A two-helix minibinder against a WXG100 family protein

The tryptophan of the Trp-X-Gly motif, from which the WXG100 family takes its name, lay in a loop at one end of the binding site. The rest of the site was a long, largely hydrophobic face formed mostly by helices. The target was a WXG100 family type VII secretion target from Micromonosporaceae, possibly one domain of the full protein.

Target sequence: MATMNLQIDAAQLRAALSEFQQYSAQVEAIRKTVDGSIRGIGNSWYGPARNSYNNVVDQWLADYQSTVNAPLQNLIVWFGQMIETMETAEAQNS

Starting binder, 92 residues: DEDEESPEELLKEILEIDREAIKRVRKVILKILEYMLLILKKLEELRKKKNDDDDDDDDDDEEEEEEEEEILEEKLKEFAEYFKQFKAQFNR

Modelled complex:
């Protein structure tokens, strides 16, 4: 029945927001690590092969950014705005 | 014996990292969506409570209350639309 915690207050929500922001930073750090390590390998190639490898790496990083990193960050921003809206609405009803 | 870091092997590692990152992000996103749904439910309850409270002893404040209700209604629509768009994007 109430396995969900229906009694959520702003302090709990802001603690969750902080945890999600920290996780989002870790997700970005992973992208940077791959970009550094994987991009470095392509520097040992010449001509068209180097361009092809770098294009694949760039495409992977762009896909990671658009399907993992940015969606998470954007959702967290909206979550924060929803918390503020709730806090304002509750203050007006007290 | 993986002596050569061939481009194909590195690309496979990249693909595995991407898959693992997506799995972890999906779990976090679902938890955030649960919190957002609870907030939407709370906001709707607060809006209904205001409508039941039929009060009207002060006409000068009515204009501000209508403006506040319009702002809340617009925020609810904005959150619901973003939620729907995000869910569709994540599920492709």
């Amino acid at each position: 029945m109430a396995t969900m915690n229906l009694q959520i207050d702003a302090a709990q929500l802001r603690a969750a927001l902080s945890e999600f922001q920290q996780y989002s930073a870790q997700v970005e750090a992973i992208r940077k690590t791959v970009d550094g390590s994987i991009r470095g390998i392509g520097n040992s190639w010449y001509g068209p092969a180097r361009n092809s490898y770098n294009n694949v790496v760039d495409q992977w990083l762009a896909d990671y950014q658009s399907t993992v990193n940015a969606p998470l960050q954007n959702l967290i921003v909206w979550f924060g705005q929803m918390i503020e809206t709730m806090e304002t609405a509750e203050a007006q009803n007290s | 014996d993986e002596d050569e870091e061939s481009p194909e092997e590195l690309l496979k590692e990249i693909l595995e990292i991407d898959r693992e990152a997506i799995k972890r992000v999906r779990k976090v996103i679902l938890k955030i969506l649960e919190y957002m749904l609870l907030i939407l439910k709370k906001l709707e309850e607060l809006r209904k409570k205001k409508n039941d409270d039929d009060d009207d002893d002060d006409d000068d404040d009515e204009e501000e209350e209508e403006e506040e209700e319009e702002i809340l209604e617009e925020k609810l629509k904005e959150f619901a639309e973003y939620f729907k768009q995000f869910k569709a994007q994540f599920n492709r």

The binder laid its first helix along the site, from target Trp45 at one end to target Asn93 at the other, while its second helix met target Trp78. All structures and binding outcomes here were computed, and none was tested by experiment. Each candidate carried mutations in the binder and was compared with the baseline, the best design up to that point. Mutations were carried forward only when the candidate became the new baseline.

1. With glutamate 68 to glutamine, the predicted hold of the binder on the target was essentially unchanged. Glu68, in the second helix, had only grazed target Gln92, and the glutamine found no lasting partner. The charge at this peripheral position appeared to matter little, and the starting design remained the baseline.

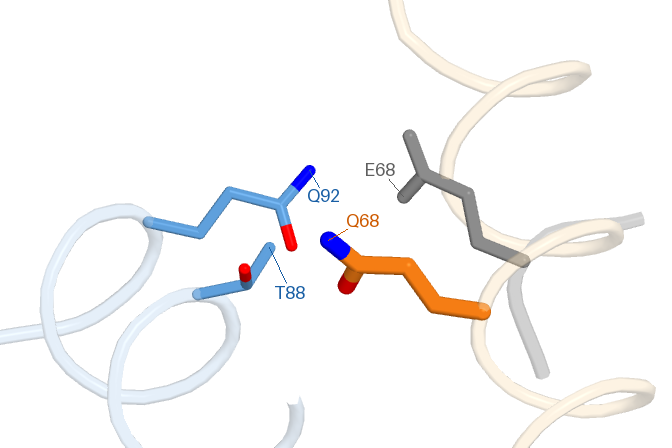
Glutamate 68 to glutamine beside target Thr88 and Gln92, with the old side chain in gray, the new one in orange and target residues in blue. These views use one predicted model apiece and draw its polar contacts as dashes; only those that persist from model to model count as bonds in the text.

2. When isoleucine 14 to alanine was applied, predicted binding went down. Ile14, in the first helix, had rested against target Ile38 and Trp60, with a backbone hydrogen bond to the latter. The mutant could not be placed reliably on the target. A methyl group was probably too small to cover the hydrophobic patch that the branched side chain had occupied.

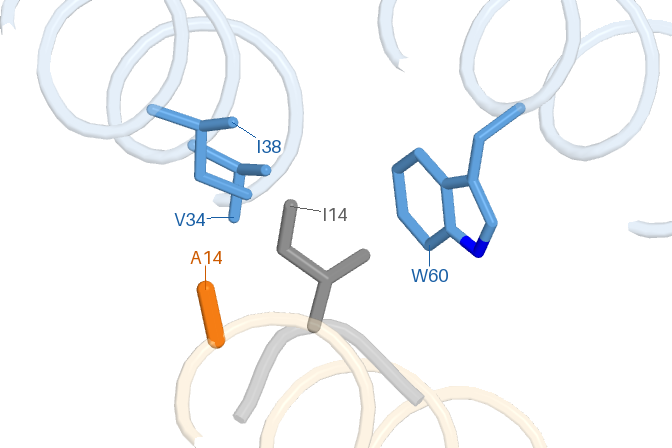
Isoleucine 14 to alanine, with target Val34, Ile38 and Trp60.

3. Aspartate 18 to asparagine, together with glutamate 68 to aspartate, weakened predicted binding. Binder Asp18 had lain against target Trp60, and Glu68 had brushed target Gln92, but the candidate yielded no dependable model of the complex. The indifference of position 68 to glutamine cast some suspicion on position 18, although neither mutation was isolated and the old contacts offered no clear explanation.

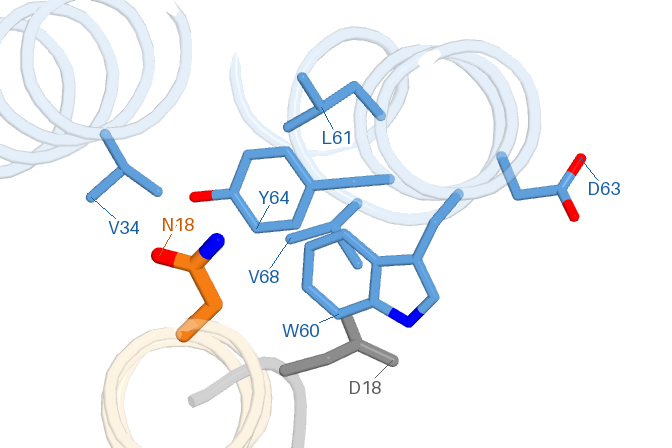
Aspartate 18 to asparagine, with target residues including Trp60, Asp63 and Tyr64.

4. With lysine 31 to glutamine and leucine 38 to tyrosine, the modelled hold loosened greatly. In the first helix, Lys31 had leaned on target Phe20 and Leu38 on target Ile8, a loop residue. The new binding geometry was uncertain. Glutamine offers less hydrocarbon to an aromatic ring than lysine does, and tyrosine may have crowded the loop; either could have contributed.

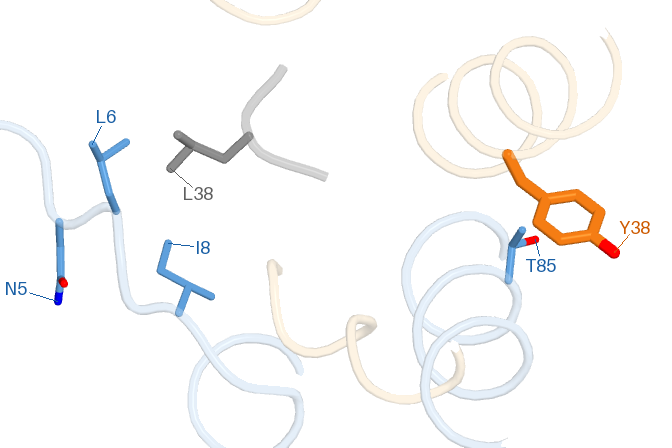
Leucine 38 to tyrosine, laid onto the baseline pose, with target Asn5, Leu6, Ile8 and Thr85.

5. When lysine 41 to glutamate and lysine 42 to arginine were introduced, predicted binding went up. Position 41 made no steady contact with either side chain. Arg42 kept the lysine's contact with target Met86 and added a salt bridge to target Glu90, while binder Lys75 came to rest on target Thr85. Arginine's reach and broad charged tip were a plausible source of the gain, though Glu41 may have helped indirectly. This candidate became the baseline.

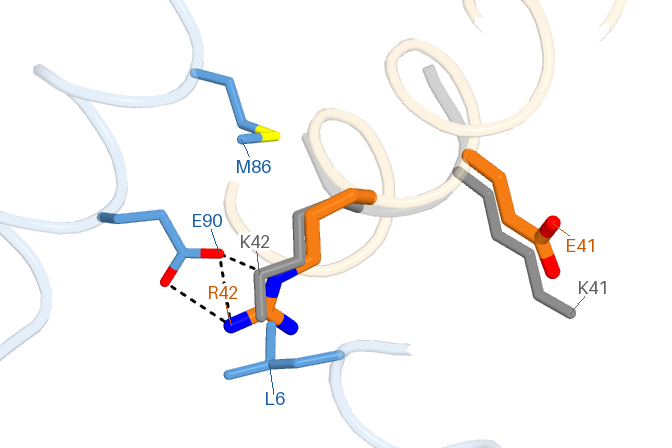
Lysine 42 to arginine and lysine 41 to glutamate, with target Leu6, Met86 and Glu90.

6. Tyrosine 82 to phenylalanine strengthened predicted binding. In the second helix, Tyr82 had hydrogen-bonded to target Asn74 and the backbone of target Leu75. Phenylalanine gave up those bonds but stayed against target Leu75 and Trp78. Binder Phe83 also reached target Met82, while binder Leu10 left target Trp45. The ring seemed to be the useful part, and the hydroxyl may not have repaid the cost of shedding water. The mutation joined the baseline.

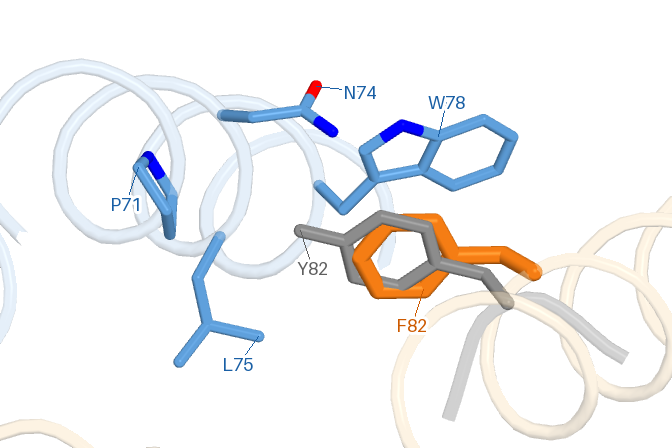
Tyrosine 82 to phenylalanine, with target Pro71, Asn74, Leu75 and Trp78.

7. With leucine 15 to histidine and phenylalanine 86 to asparagine, the predicted hold became much looser. Binder Leu15 had touched target Trp60, which histidine failed to engage. Binder Phe86 had covered target Pro71 and Leu75, whereas asparagine only skimmed the proline. Each helix thus traded a hydrophobic anchor for a polar group, a loss that new contacts from binder Leu10 apparently could not offset.

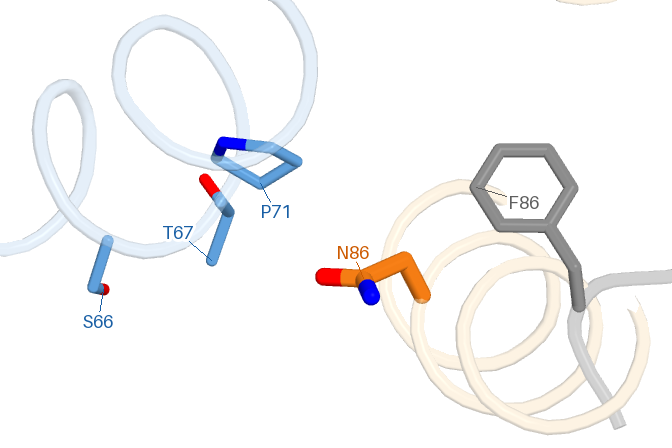
Phenylalanine 86 to asparagine, with the old binder laid onto the new pose beside target Ser66, Thr67 and Pro71.

8. When valine 28 to glutamate and leucine 33 to glutamate were applied, predicted binding fell. Both lay midway along the first helix. Glu28 still met target Phe20 and Tyr23, as valine had, but Glu33 kept only a faint remnant of the leucine's contact with target Leu75. Carboxylates are costly to bury against nonpolar side chains, so even the retained contact may have been less favorable.

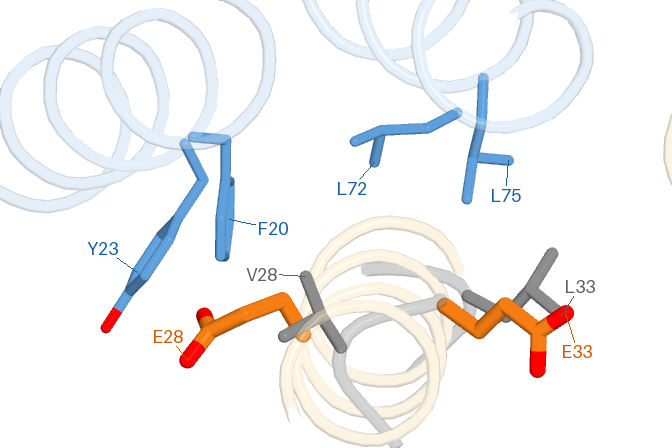
Valine 28 to glutamate and leucine 33 to glutamate, with target Phe20, Tyr23, Leu72 and Leu75.

9. Lysine 50 to tyrosine, combined with phenylalanine 82 to leucine, greatly weakened predicted binding. Position 50 stayed marginal: lysine had grazed target Gln92 and Asn93, and tyrosine grazed only Asn93. Leu82 lost the ring's contacts with target Leu75 and Trp78, and binder Glu68, Lys75 and Phe79 lost contacts too. This loosening along the second helix made position 82 the likelier cause.

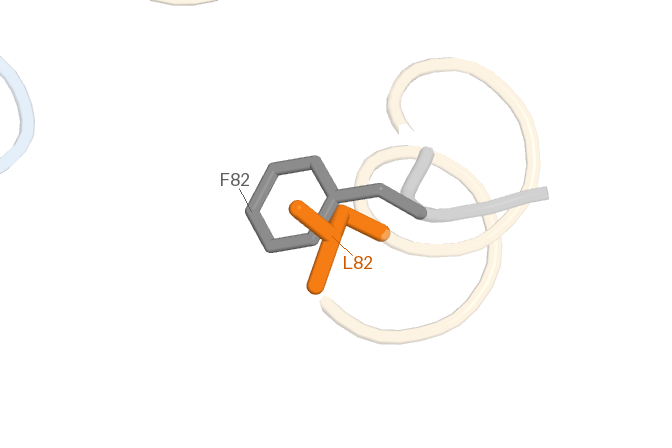
Phenylalanine 82 to leucine, with the old binder laid onto the new pose and no target residue near enough to be drawn.

10. With phenylalanine 79 to leucine, the computed hold slackened sharply. From the second helix, Phe79 had spanned target Trp78, Met82 and Thr85; leucine reached only Trp78. Contacts shifted in the first helix as well, with gains at binder Leu10 and Ile14 and losses at binder Ile32 and Leu43. Hydrophobicity alone was evidently insufficient here, and the breadth of the ring probably mattered.

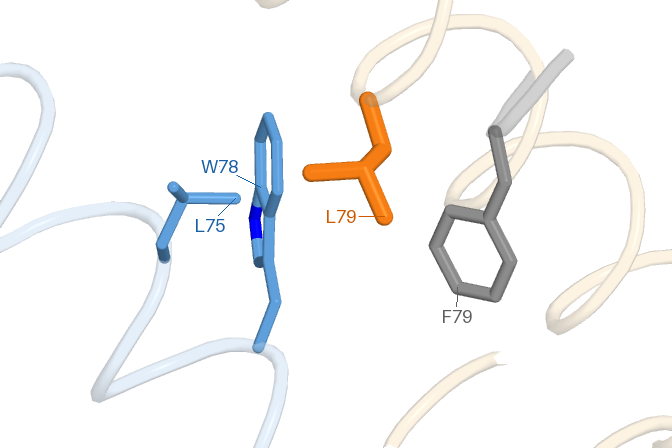
Phenylalanine 79 to leucine, with the old binder laid onto the new pose beside target Leu75 and Trp78.

11. When leucine 15 to tyrosine was paired with phenylalanine 79 to leucine, predicted binding dropped steeply. Tyr15 did not keep the leucine's contact with target Trp60. Leu79 again met only target Trp78, and binder Phe82 slipped off that residue. Since Leu79 had been very damaging alone, the result showed only that tyrosine did not rescue it.

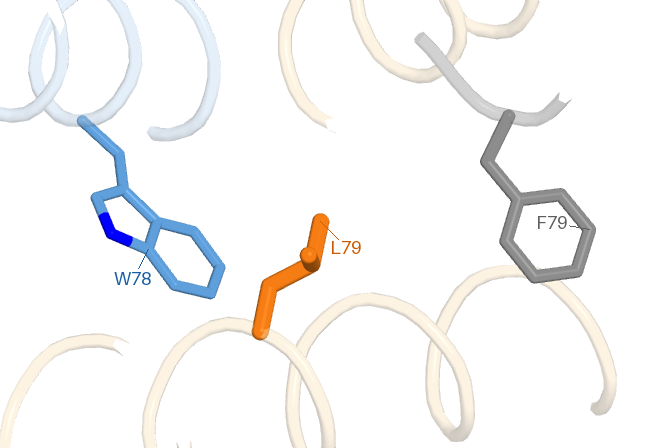
Phenylalanine 79 to leucine in the paired candidate, with the old binder laid onto the new pose beside target Trp78.

12. Isoleucine 14 to arginine, with lysine 50 to arginine, severely weakened predicted binding. No trustworthy arrangement of the complex emerged. The mutation at position 50 conserved the charge at the rim, near target Gln92 and Asn93, while that at position 14 replaced the nonpolar partner of target Ile38 with a long cation. The latter was the more probable cause, consistent with the earlier loss on substituting alanine.

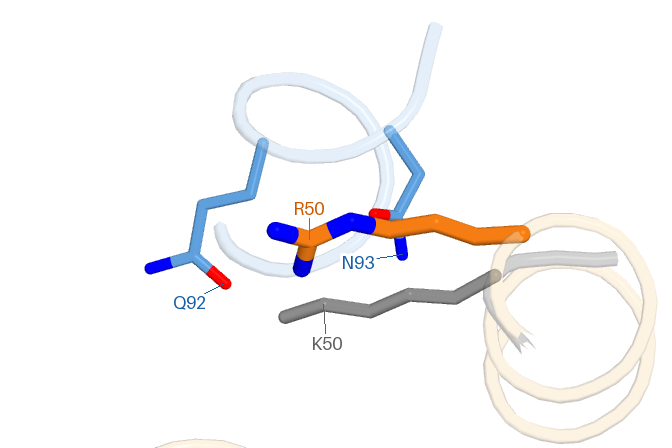
Lysine 50 to arginine, laid onto the baseline pose, with target Gln92 and Asn93.

13. With glutamate 8 to serine and leucine 11 to alanine, the predicted hold tightened. Near the start of the first helix, Ser8 met target Ser52, where glutamate had had no steady partner. Ala11 retained target Tyr53 and Val56 but gave up Val57. Binder Leu10, Lys12 and Leu15 gained contacts with target Trp45, Val56 and Ile38, respectively, although binder Glu78 left target Trp78. The smaller side chains may have let the helix settle closer. Both entered the baseline.

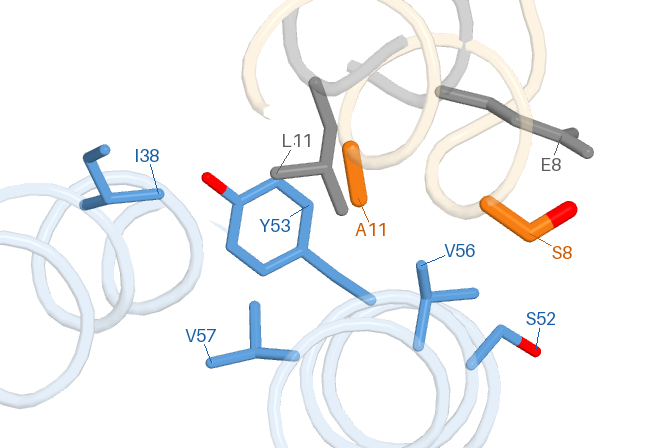
Leucine 11 to alanine and glutamate 8 to serine, with target Ile38, Ser52, Tyr53, Val56 and Val57.

14. When leucine 46 to alanine was applied, predicted binding went far down. Leu46 had lain against target Ala89, Glu90 and Asn93 at the opposite end of the site, and without it the binder's placement became unreliable. Despite its partly polar surroundings, the leucine seemed to pin down this end of the first helix, a task for which alanine was presumably too short.

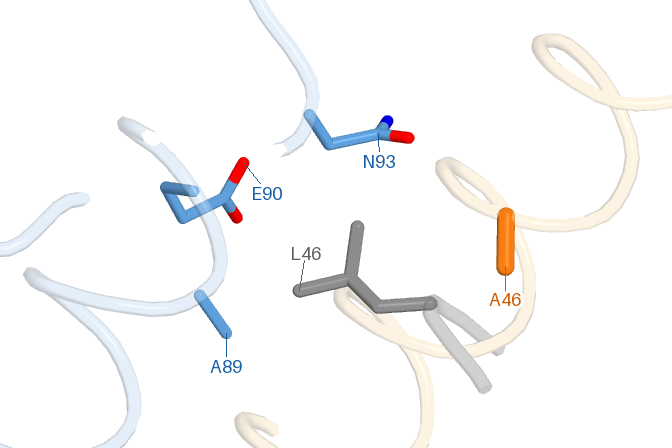
Leucine 46 to alanine, laid onto the baseline pose, with target Ala89, Glu90 and Asn93.

15. Alanine 11 to leucine, together with phenylalanine 82 to leucine, markedly weakened predicted binding. Leu11 regained target Val57, but binder Lys12 lost target Val56 and binder Leu15 lost target Val34 and Ile38, as though the extra bulk propped the helix away. Leu82 kept target Leu75 and Trp78 this time, so its contacts revealed no defect. Both candidates bearing Leu82 fared much worse, but neither isolated it.

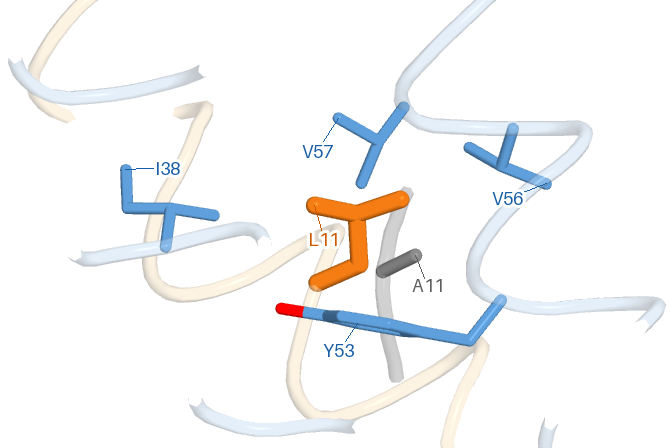
Alanine 11 to leucine, with target Ile38, Tyr53, Val56 and Val57.

16. With phenylalanine 79 to lysine, the modelled hold loosened considerably. In this baseline the ring had touched target Trp78, Gln81, Met82 and Thr85. Lysine retained only Trp78, and binder Glu68, Lys75 and Phe82 also lost contacts. Leucine had given a similar result without any charge, which pointed to the missing broad, flat surface as the common cause.

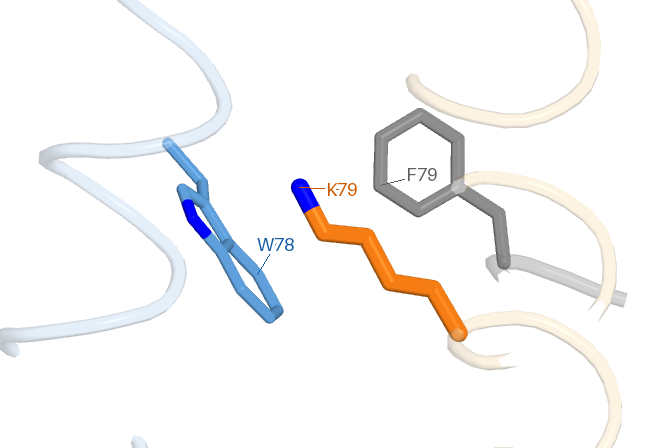
Phenylalanine 79 to lysine, with the old binder laid onto the new pose beside target Trp78.

17. When aspartate 53 to lysine and phenylalanine 86 to asparagine were introduced, predicted binding fell heavily. Position 53 had no steady target contact before or after. Asn86 merely brushed target Thr67 and Pro71, where the ring had covered Pro71 and Leu75, and contacts along the second helix rearranged. A repeated large loss with Asn86 implicated the missing ring, though an indirect effect of the charge reversal could not be excluded.

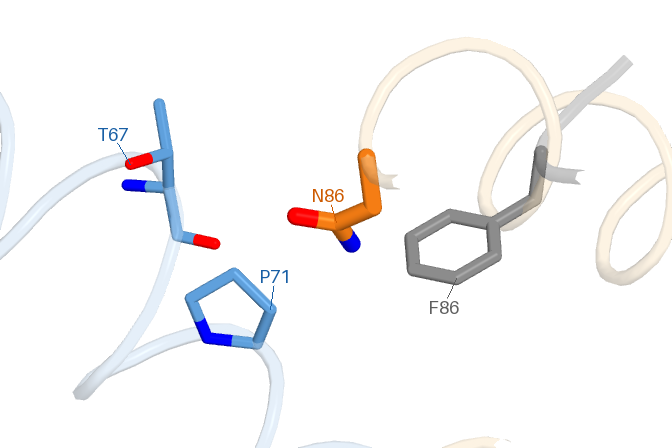
Phenylalanine 86 to asparagine, with the old binder laid onto the new pose beside target Thr67 and Pro71.

18. Aspartate 18 to phenylalanine, with isoleucine 29 to glutamate, greatly weakened predicted binding. Phe18 kept target Trp60 and added Tyr64, while Glu29 kept target Leu75 but lost Leu72. The binder shifted on the target, and its Pro7 and Ala11 came away from target Tyr53. The new ring may have acted as a wedge, or the carboxylate may have unsettled the hydrophobic middle of the site.

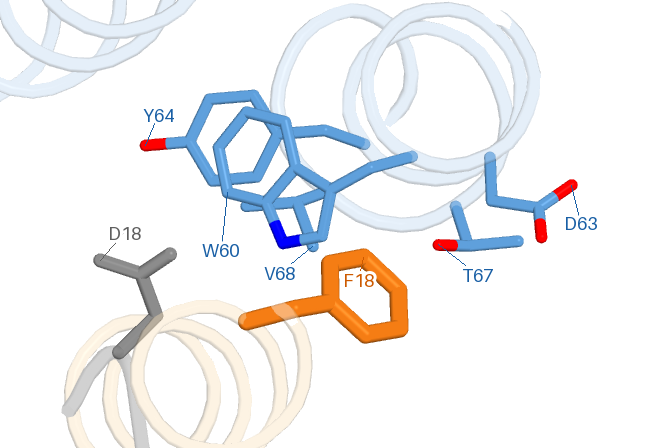
Aspartate 18 to phenylalanine, with the old binder laid onto the new pose beside target Trp60, Tyr64 and Val68.

19. With isoleucine 29 to glutamate and glutamate 68 to glutamine, the predicted hold loosened. Glu29 again lost target Leu72 while keeping Leu75, and Gln68 turned a simple contact with target Gln92 into a hydrogen bond. Elsewhere contacts were both gained and lost. Gln68 had been neutral in the starting design, so the charge placed among the target's leucines was the probable liability.

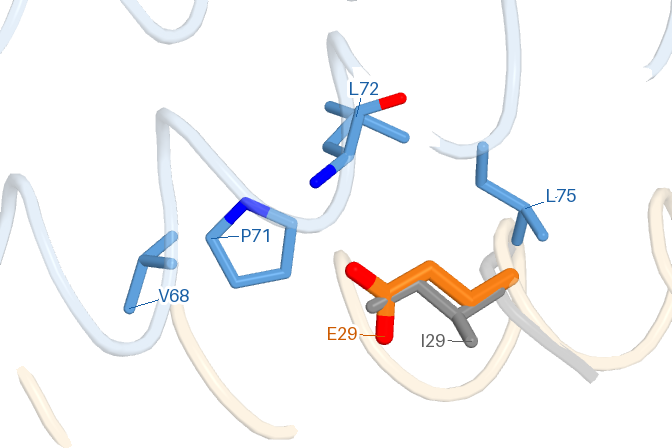
Isoleucine 29 to glutamate, with target Val68, Pro71, Leu72 and Leu75.

The best design was candidate 13, which differed from the start by Ser8, Ala11, Glu41, Arg42 and Phe82. It was predicted to bind far better than the starting design, and its interface was modelled with confidence.

Final sequence: DEDEESPSELAKEILEIDREAIKRVRKVILKILEYMLLILERLEELRKKKNDDDDDDDDDDEEEEEEEEEILEEKLKEFAEFFKQFKAQFNR

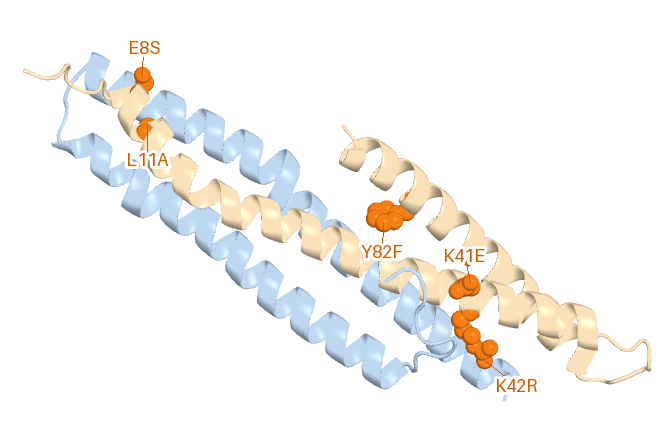
The whole final complex, with the target in pale blue, the binder in pale orange and side chains differing from the start as orange spheres.

The predictions favored a continuous nonpolar stripe along the binder's first helix. Ile14 against target Ile38, and Leu46 against target Ala89, Glu90 and Asn93, each needed more bulk than alanine supplied. Paired mutations suggested keeping aliphatic residues at binder positions 15, 28, 29 and 33 as well. Binder Ile32, Tyr35, Met36 and Ile39 surrounded target Phe79 but were never varied. In the second helix, phenylalanine was favored at position 79, over target Trp78 and Met82, and was preferred to tyrosine at 82. Less direct evidence supported it at 86, over target Pro71 and Leu75.

Toward the ends of the site, the predictions favored small side chains at binder positions 8 and 11, facing target Ser52, Tyr53 and Val56, and arginine at 42 within reach of target Glu90, although each of these arrived as part of a pair. They argued against placing charged or polar groups in the hydrophobic stripe, removing the rings of the second helix, or accepting an extra local contact at the expense of the fit of the whole helix.